Researcher: The surface this nanobody covers on the metal binding domain of bacterial Ada takes in the N-terminal loop, neighbouring strands and a short stretch of helix.

The target sequence: MENKSNSKLIWKLVGLNGKIYLSEIPGTIGGNKLTRIYGMLDCQVAVRAIERGGYVNNRIFFLDEKTAIAAGYRPCAACMPEQYAIWKQKS

The starting nanobody: QVQLQESGGGLVQAGGSLRLSCTTSGLTLSLYVLSWFRQAPGEEREFVGAITWDGSSTDYADSVKGRFTISRDNAKNTFYLQMNSLKTEDTAVYYCAADGVPTYRLGRDVDYWGQGTQVTVSS

What does that surface offer?

Modeller: It mixes lysines, including Lys4, Lys8, Lys12 and Lys19, with hydrophobic residues such as Ile10, Trp11, Ile20, Leu22 and Phe61. Numbering runs sequentially along each chain, without an antibody scheme. All the structures and outcomes here are computed predictions, with no experiment behind them.

Researcher: What does the first round, D99Y in the binder's CDR3, do?

Modeller: Predicted affinity is lower. Asp99 forms a salt bridge with the target's Lys12, which a neutral tyrosine cannot replace. That loss is a likely cause, though the variant has no reliable modelled pose.

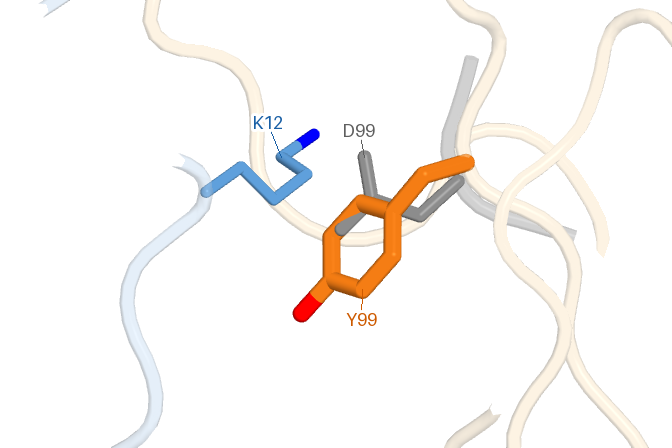
D99Y overlaid on the earlier pose near target Lys12, with the old side chain gray, the new one orange and target residues blue. The close-ups each come from a single predicted structure, whose polar contacts are dashed; only those that persist from model to model count as bonds in the text.

Researcher: And G107D, further along that loop?

Modeller: It gives much lower predicted affinity. Gly107 only grazes the target's Asn3, and the variant cannot be placed with confidence, so contacts explain little. The loop may need glycine's small size or flexibility.

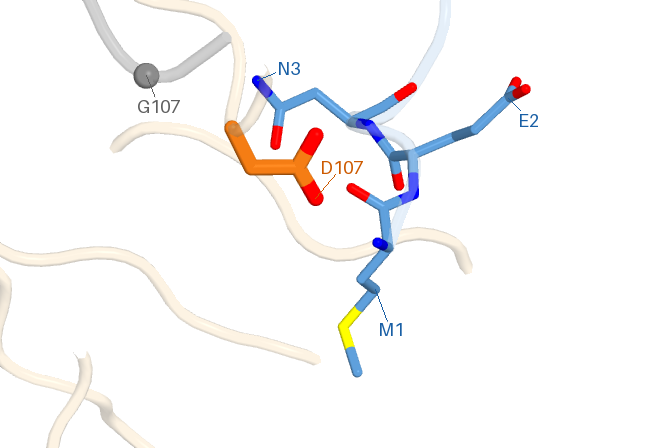
G107D superimposed on the earlier pose beside target Met1, Glu2 and Asn3.

Researcher: What about its neighbour, with L106Q?

Modeller: Predicted affinity is far lower, and the pose is uncertain. Leu106 makes a backbone hydrogen bond with the target's Ile10 and rests against Ile10 and Lys12. Glutamine's polar amide probably suits those hydrocarbon surfaces poorly.

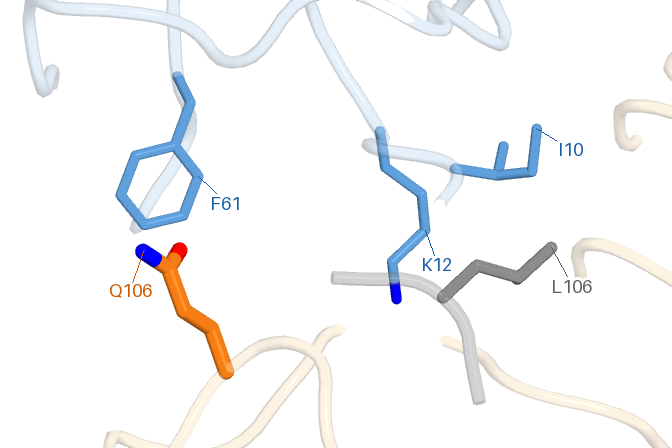
L106Q laid onto the earlier pose, with target Ile10, Lys12 and Phe61.

Researcher: How does P102N compare with the starting design?

Modeller: Its predicted affinity is higher. Pro102 lies against the target's Asn57. Asparagine keeps that contact and adds a hydrogen bond to the backbone of target Val56, which plausibly explains the gain, since proline has no donor to offer. This becomes the best design so far.

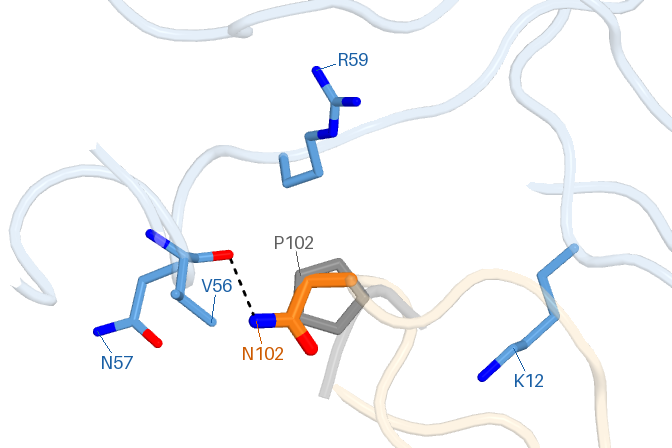
P102N with target Lys12, Val56, Asn57 and Arg59.

Researcher: With Asn102 in place, what does D54T do in CDR2?

Modeller: It leaves predicted affinity much lower. Asp54 pairs with the target's Lys19, and threonine lacks the charge for that salt bridge. No dependable pose emerges, but the pairing may help anchor CDR2.

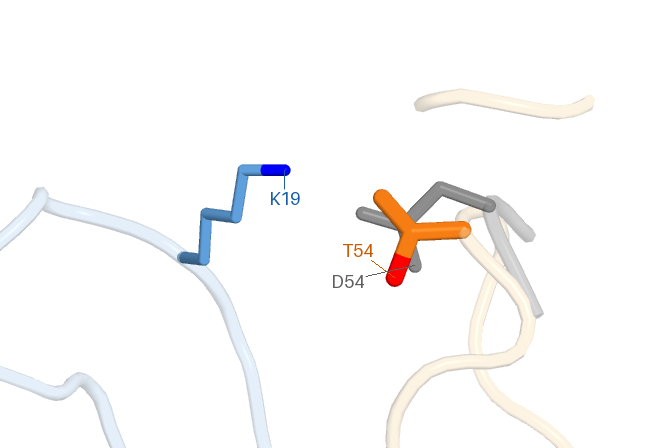
D54T overlaid on the earlier pose next to target Lys19.

Researcher: Back in CDR3, what happens with Y104V?

Modeller: Predicted affinity comes out far lower. Tyr104 contacts the target's Trp11 and Phe61 and hydrogen bonds to the backbones of Lys12 and Gly27. Valine retains the Lys12 bond and the Phe61 contact but loses Trp11 and Gly27. Its short, branched shape may fit poorly here.

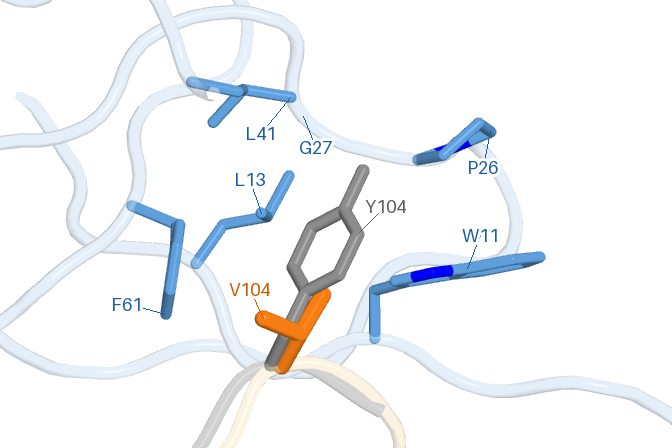
Y104V among target Trp11, Gly27, Leu41 and Phe61.

Researcher: And Y104N at the same position?

Modeller: Predicted affinity is higher, so Asn104 is carried forward. Asparagine also gives up the target's Gly27, suggesting that bond is dispensable, but keeps Trp11, Phe61 and the backbone bond to Lys12. The binder's Asp99 also gains packing against Lys12. A compact side chain that does not branch next to the backbone may let the loop settle better.

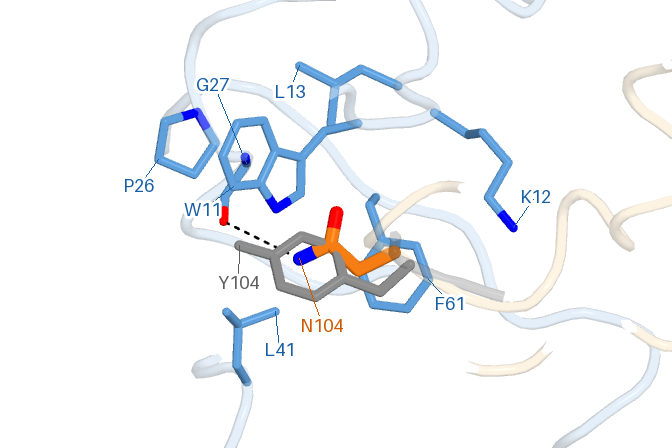
Y104N among target Trp11, Lys12, Gly27 and Phe61.

Researcher: What comes of combining V101I/N102Y/N104Y?

Modeller: Together they give lower predicted affinity than the best design so far. Ile101 touches the target's Ile20 as valine did. Tyr102 trades target Val56 for hydrogen bonds and packing around Lys33 and Asn57, also reaching Asn58 and Ile60. Tyr104 recovers the Gly27 bond, while the binder's Asp99 loses its packing on Lys12. Undoing Y104N probably contributes, but this round cannot separate the mutations.

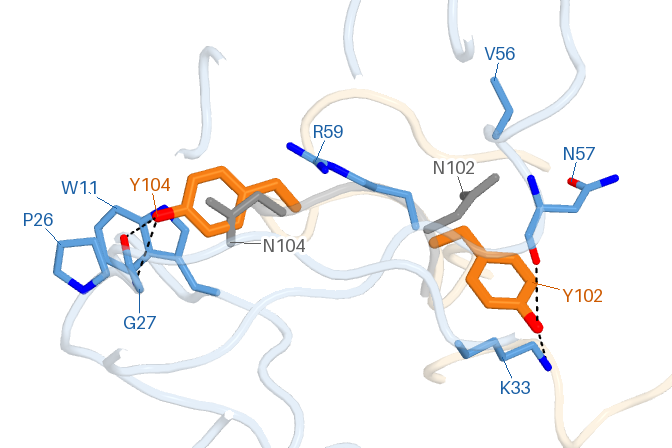
N102Y and N104Y with target Trp11, Gly27, Lys33, Val56 and Asn57.

Researcher: What does T58V do in CDR2?

Modeller: Predicted affinity is about the same. Threonine and valine are similar in shape, and either only brushes the target's Leu22, so the hydroxyl seems to matter little. Thr58 stays.

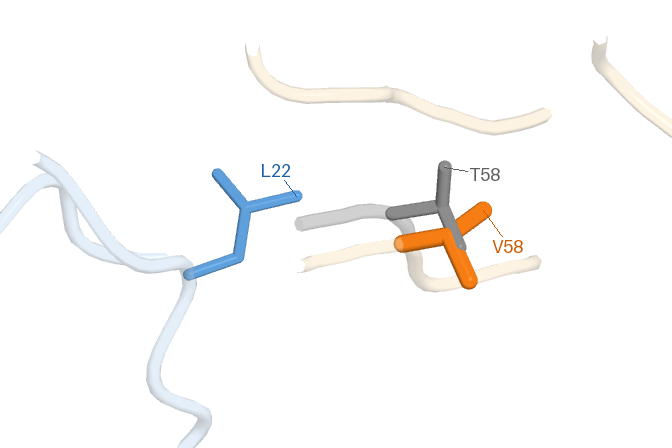
T58V beside target Leu22.

Researcher: And D59E next to it?

Modeller: There is little change in predicted affinity. Both acids form a salt bridge with the target's Lys8, contact Ile10 and Leu22, and sit near the like charge of Glu24. Glutamate no longer packs against Glu24, but the charge pattern persists, which may be what counts. Asp59 is retained.

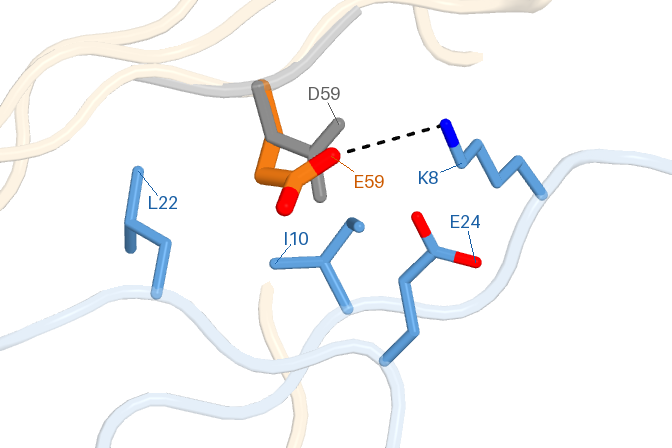
D59E with target Lys8, Ile10, Leu22 and Glu24.

Researcher: How does T103D fare in CDR3?

Modeller: It has lower predicted affinity. Thr103 hydrogen bonds to the target's Lys12 through both backbone and side chain, whereas aspartate keeps only the backbone bond. No salt bridge forms despite the nearby lysine, so the new charge may pay a cost for shedding water without finding a partner.

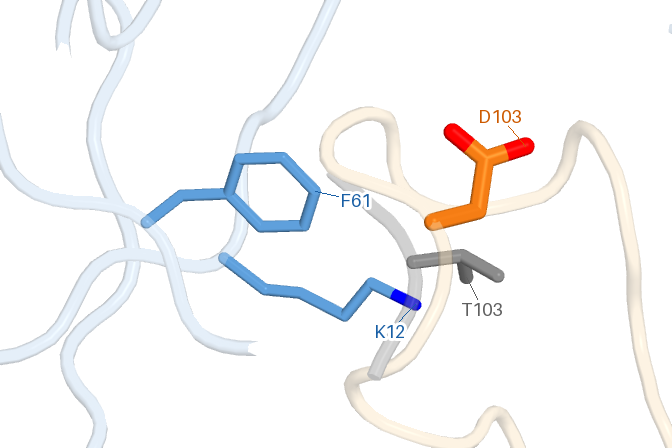
T103D near target Lys12 and Phe61.

Researcher: What about the charge reversal R105E?

Modeller: Predicted affinity is essentially unchanged. Arg105 lies along the target's Leu9 and Trp11, and glutamate keeps the Trp11 contact. Neither makes a salt bridge with the target, which may be why the sign of the charge hardly matters. Arg105 remains.

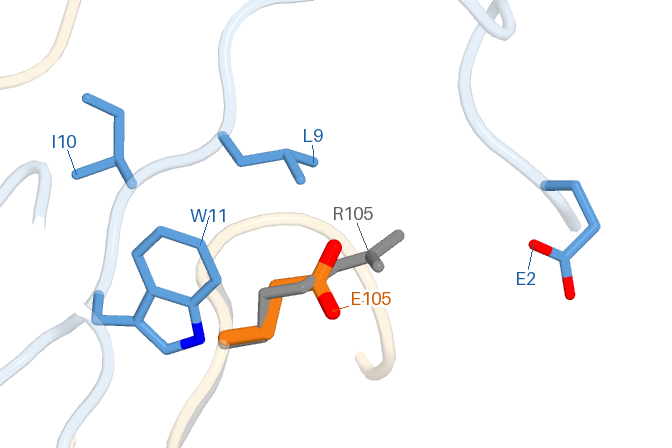
R105E with target Glu2, Leu9, Ile10 and Trp11.

Researcher: What follows from T52K in CDR2?

Modeller: Much lower predicted affinity, with no trustworthy pose. Thr52 sits against the target's Ile20 and Leu22. A long, charged lysine is probably hard to accommodate on that hydrophobic patch.

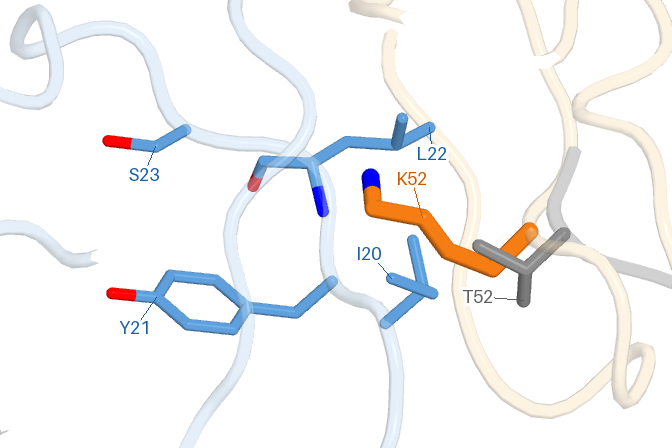
T52K superimposed on the earlier pose, with target Ile20, Tyr21, Leu22 and Ser23.

Researcher: How does I51M/N102F/T103H turn out?

Modeller: Predicted affinity is higher, making this the best design so far. Met51, like isoleucine, scarcely reaches the target's Leu22. Phe102 gives up the hydrogen bond to target Val56 but spreads across Val56, Asn57 and Arg59. His103 keeps only the backbone bond to target Lys12, and the binder's Asn104 loses contact with Trp11. The phenyl ring's broader packing could outweigh those losses, but no mutation can be credited alone.

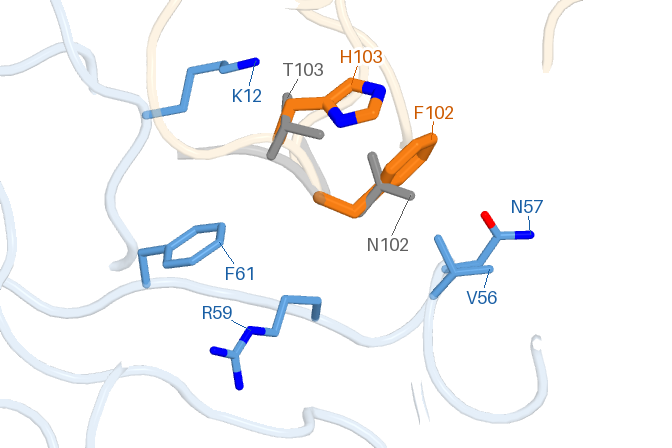
N102F and T103H with target Lys12, Val56, Asn57, Arg59 and Phe61.

Researcher: From that design, what does L31T/D54E/L106D give?

Modeller: Predicted affinity is far lower, and the binder's placement becomes uncertain. Leu31 in CDR1 only skims the target's Lys33 and Asn57. Glu54 preserves the charge that pairs with target Lys19 but lengthens the side chain, while Asp106 puts a charge where leucine meets Ile10 and Lys12. The L106Q result makes position 106 a reasonable suspect, without clearing the others.

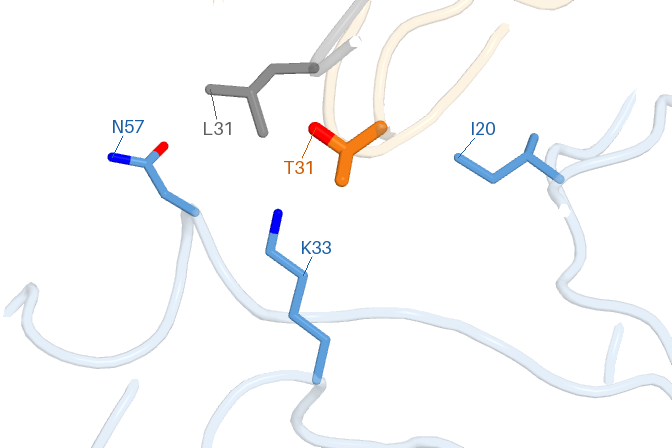
L31T with target Ile20, Lys33 and Asn57.

Researcher: And F102Y/H103S/N104Y, all within CDR3?

Modeller: This combination has much lower predicted affinity. Tyr102 leaves the target's Val56 and Arg59, keeps Asn57, touches Ile60 and hydrogen bonds to Lys33. Ser103 adds a side-chain bond to target Lys12, and Tyr104 regains Trp11 and Gly27. In the binder's framework, Phe47 picks up target Lys8 while Glu44 loses Asn3. These contacts don't readily explain so large a drop, although both rounds pairing Tyr102 with Tyr104 lose ground.

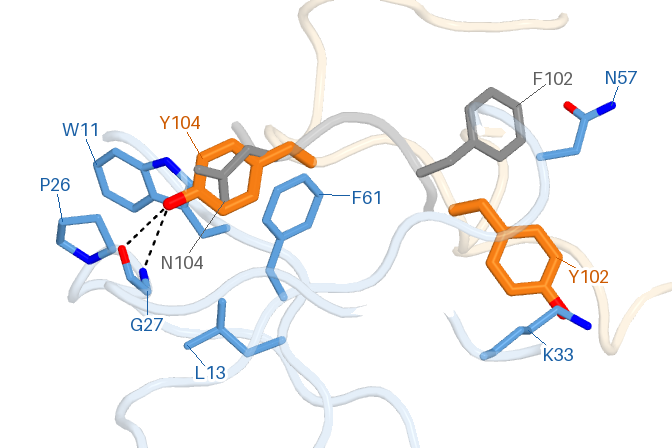
F102Y and N104Y with target Trp11, Gly27, Lys33, Asn57 and Phe61.

Researcher: What about V33D/A50V/N104T, spread across the CDRs?

Modeller: Predicted affinity ends up far lower, with no convincing pose. Val33 nestles against the target's Lys12 and Leu22, where aspartate might bury a charge. Ala50 just reaches Leu22, and valine adds bulk there. Asn104 bonds to the backbone of target Lys12 and touches Phe61, while threonine branches next to the backbone, as valine does in Y104V. Any of these could contribute.

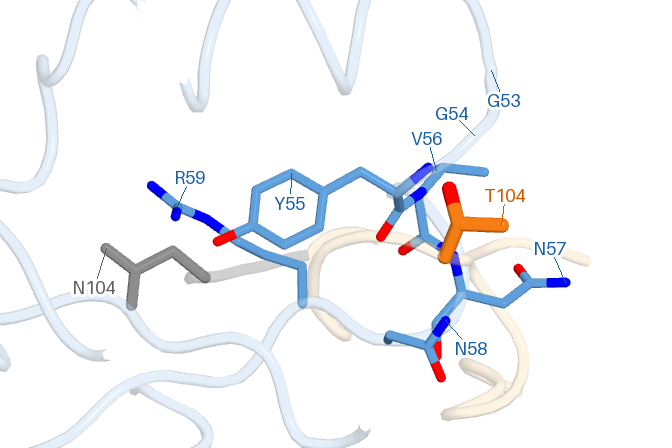
N104T laid onto the earlier pose, with target Tyr55, Val56, Asn57 and Arg59.

Researcher: What does S56Y do in CDR2?

Modeller: Predicted affinity stays about level. Ser56 makes only glancing contact with the target's Lys19 and Ile20, whereas tyrosine lies against Lys19 and Tyr21 and hydrogen bonds to Asn17. Elsewhere, the binder's Phe47 gains contact with target Lys8, and its Glu46 loses the salt bridge to Lys4. The gains and loss may cancel, and Ser56 stays.

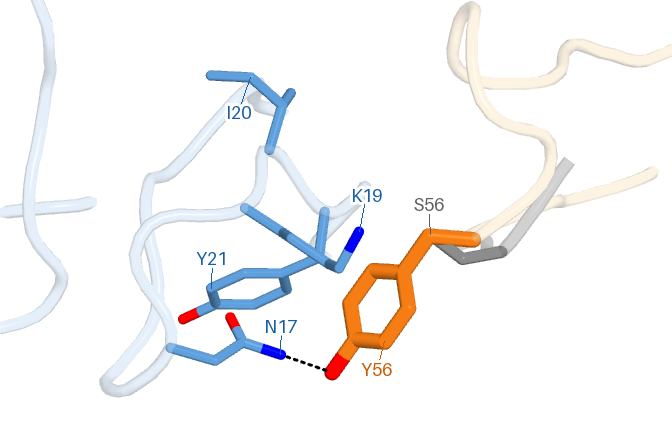
S56Y with target Asn17, Lys19, Ile20 and Tyr21.

Researcher: Which design is best overall?

Modeller: The one carrying I51M/P102F/T103H/Y104N relative to the start. Its predicted affinity is much higher than the starting nanobody's, and its interface is modelled with confidence.

Its sequence: QVQLQESGGGLVQAGGSLRLSCTTSGLTLSLYVLSWFRQAPGEEREFVGAMTWDGSSTDYADSVKGRFTISRDNAKNTFYLQMNSLKTEDTAVYYCAADGVFHNRLGRDVDYWGQGTQVTVSS

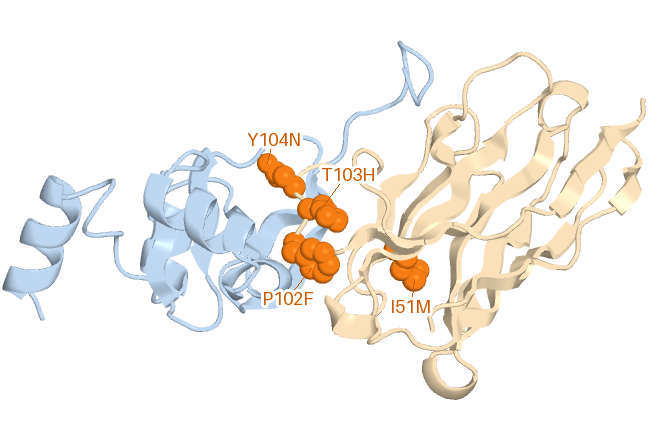
The whole final complex, with the target pale blue, the binder pale orange and side chains that differ from the start as orange spheres.

Researcher: So what does this target want from a binder?

Modeller: The predictions favor a CDR3 whose backbone, at positions 104 and 106, pairs with the target's Lys12 and Ile10. They prefer hydrophobic leucine at 106, and asparagine over tyrosine or valine at 104. Position 102 does best reaching target Val56, either as asparagine or as phenylalanine alongside Met51 and His103.

They also favor binder acids facing the target's lysines, especially Asp99 at Lys12 and Asp54 at Lys19. In the modelled complex, Glu43 and Glu46 likewise meet Lys4, and Asp59 and Asp62 meet Lys8, though no round removes those charges. Small, uncharged Val33 and Thr52 appear to suit the patch around target Leu22, and binder positions 56, 58, 59 and 105 tolerate the substitutions tried.

The predictions argue against removing the acid at 54 or 99, putting a polar residue at 106, introducing lysine at 52 or aspartate at 103 or 107, and pairing tyrosines at 102 and 104. Extra contacts alone are no assurance of higher predicted affinity.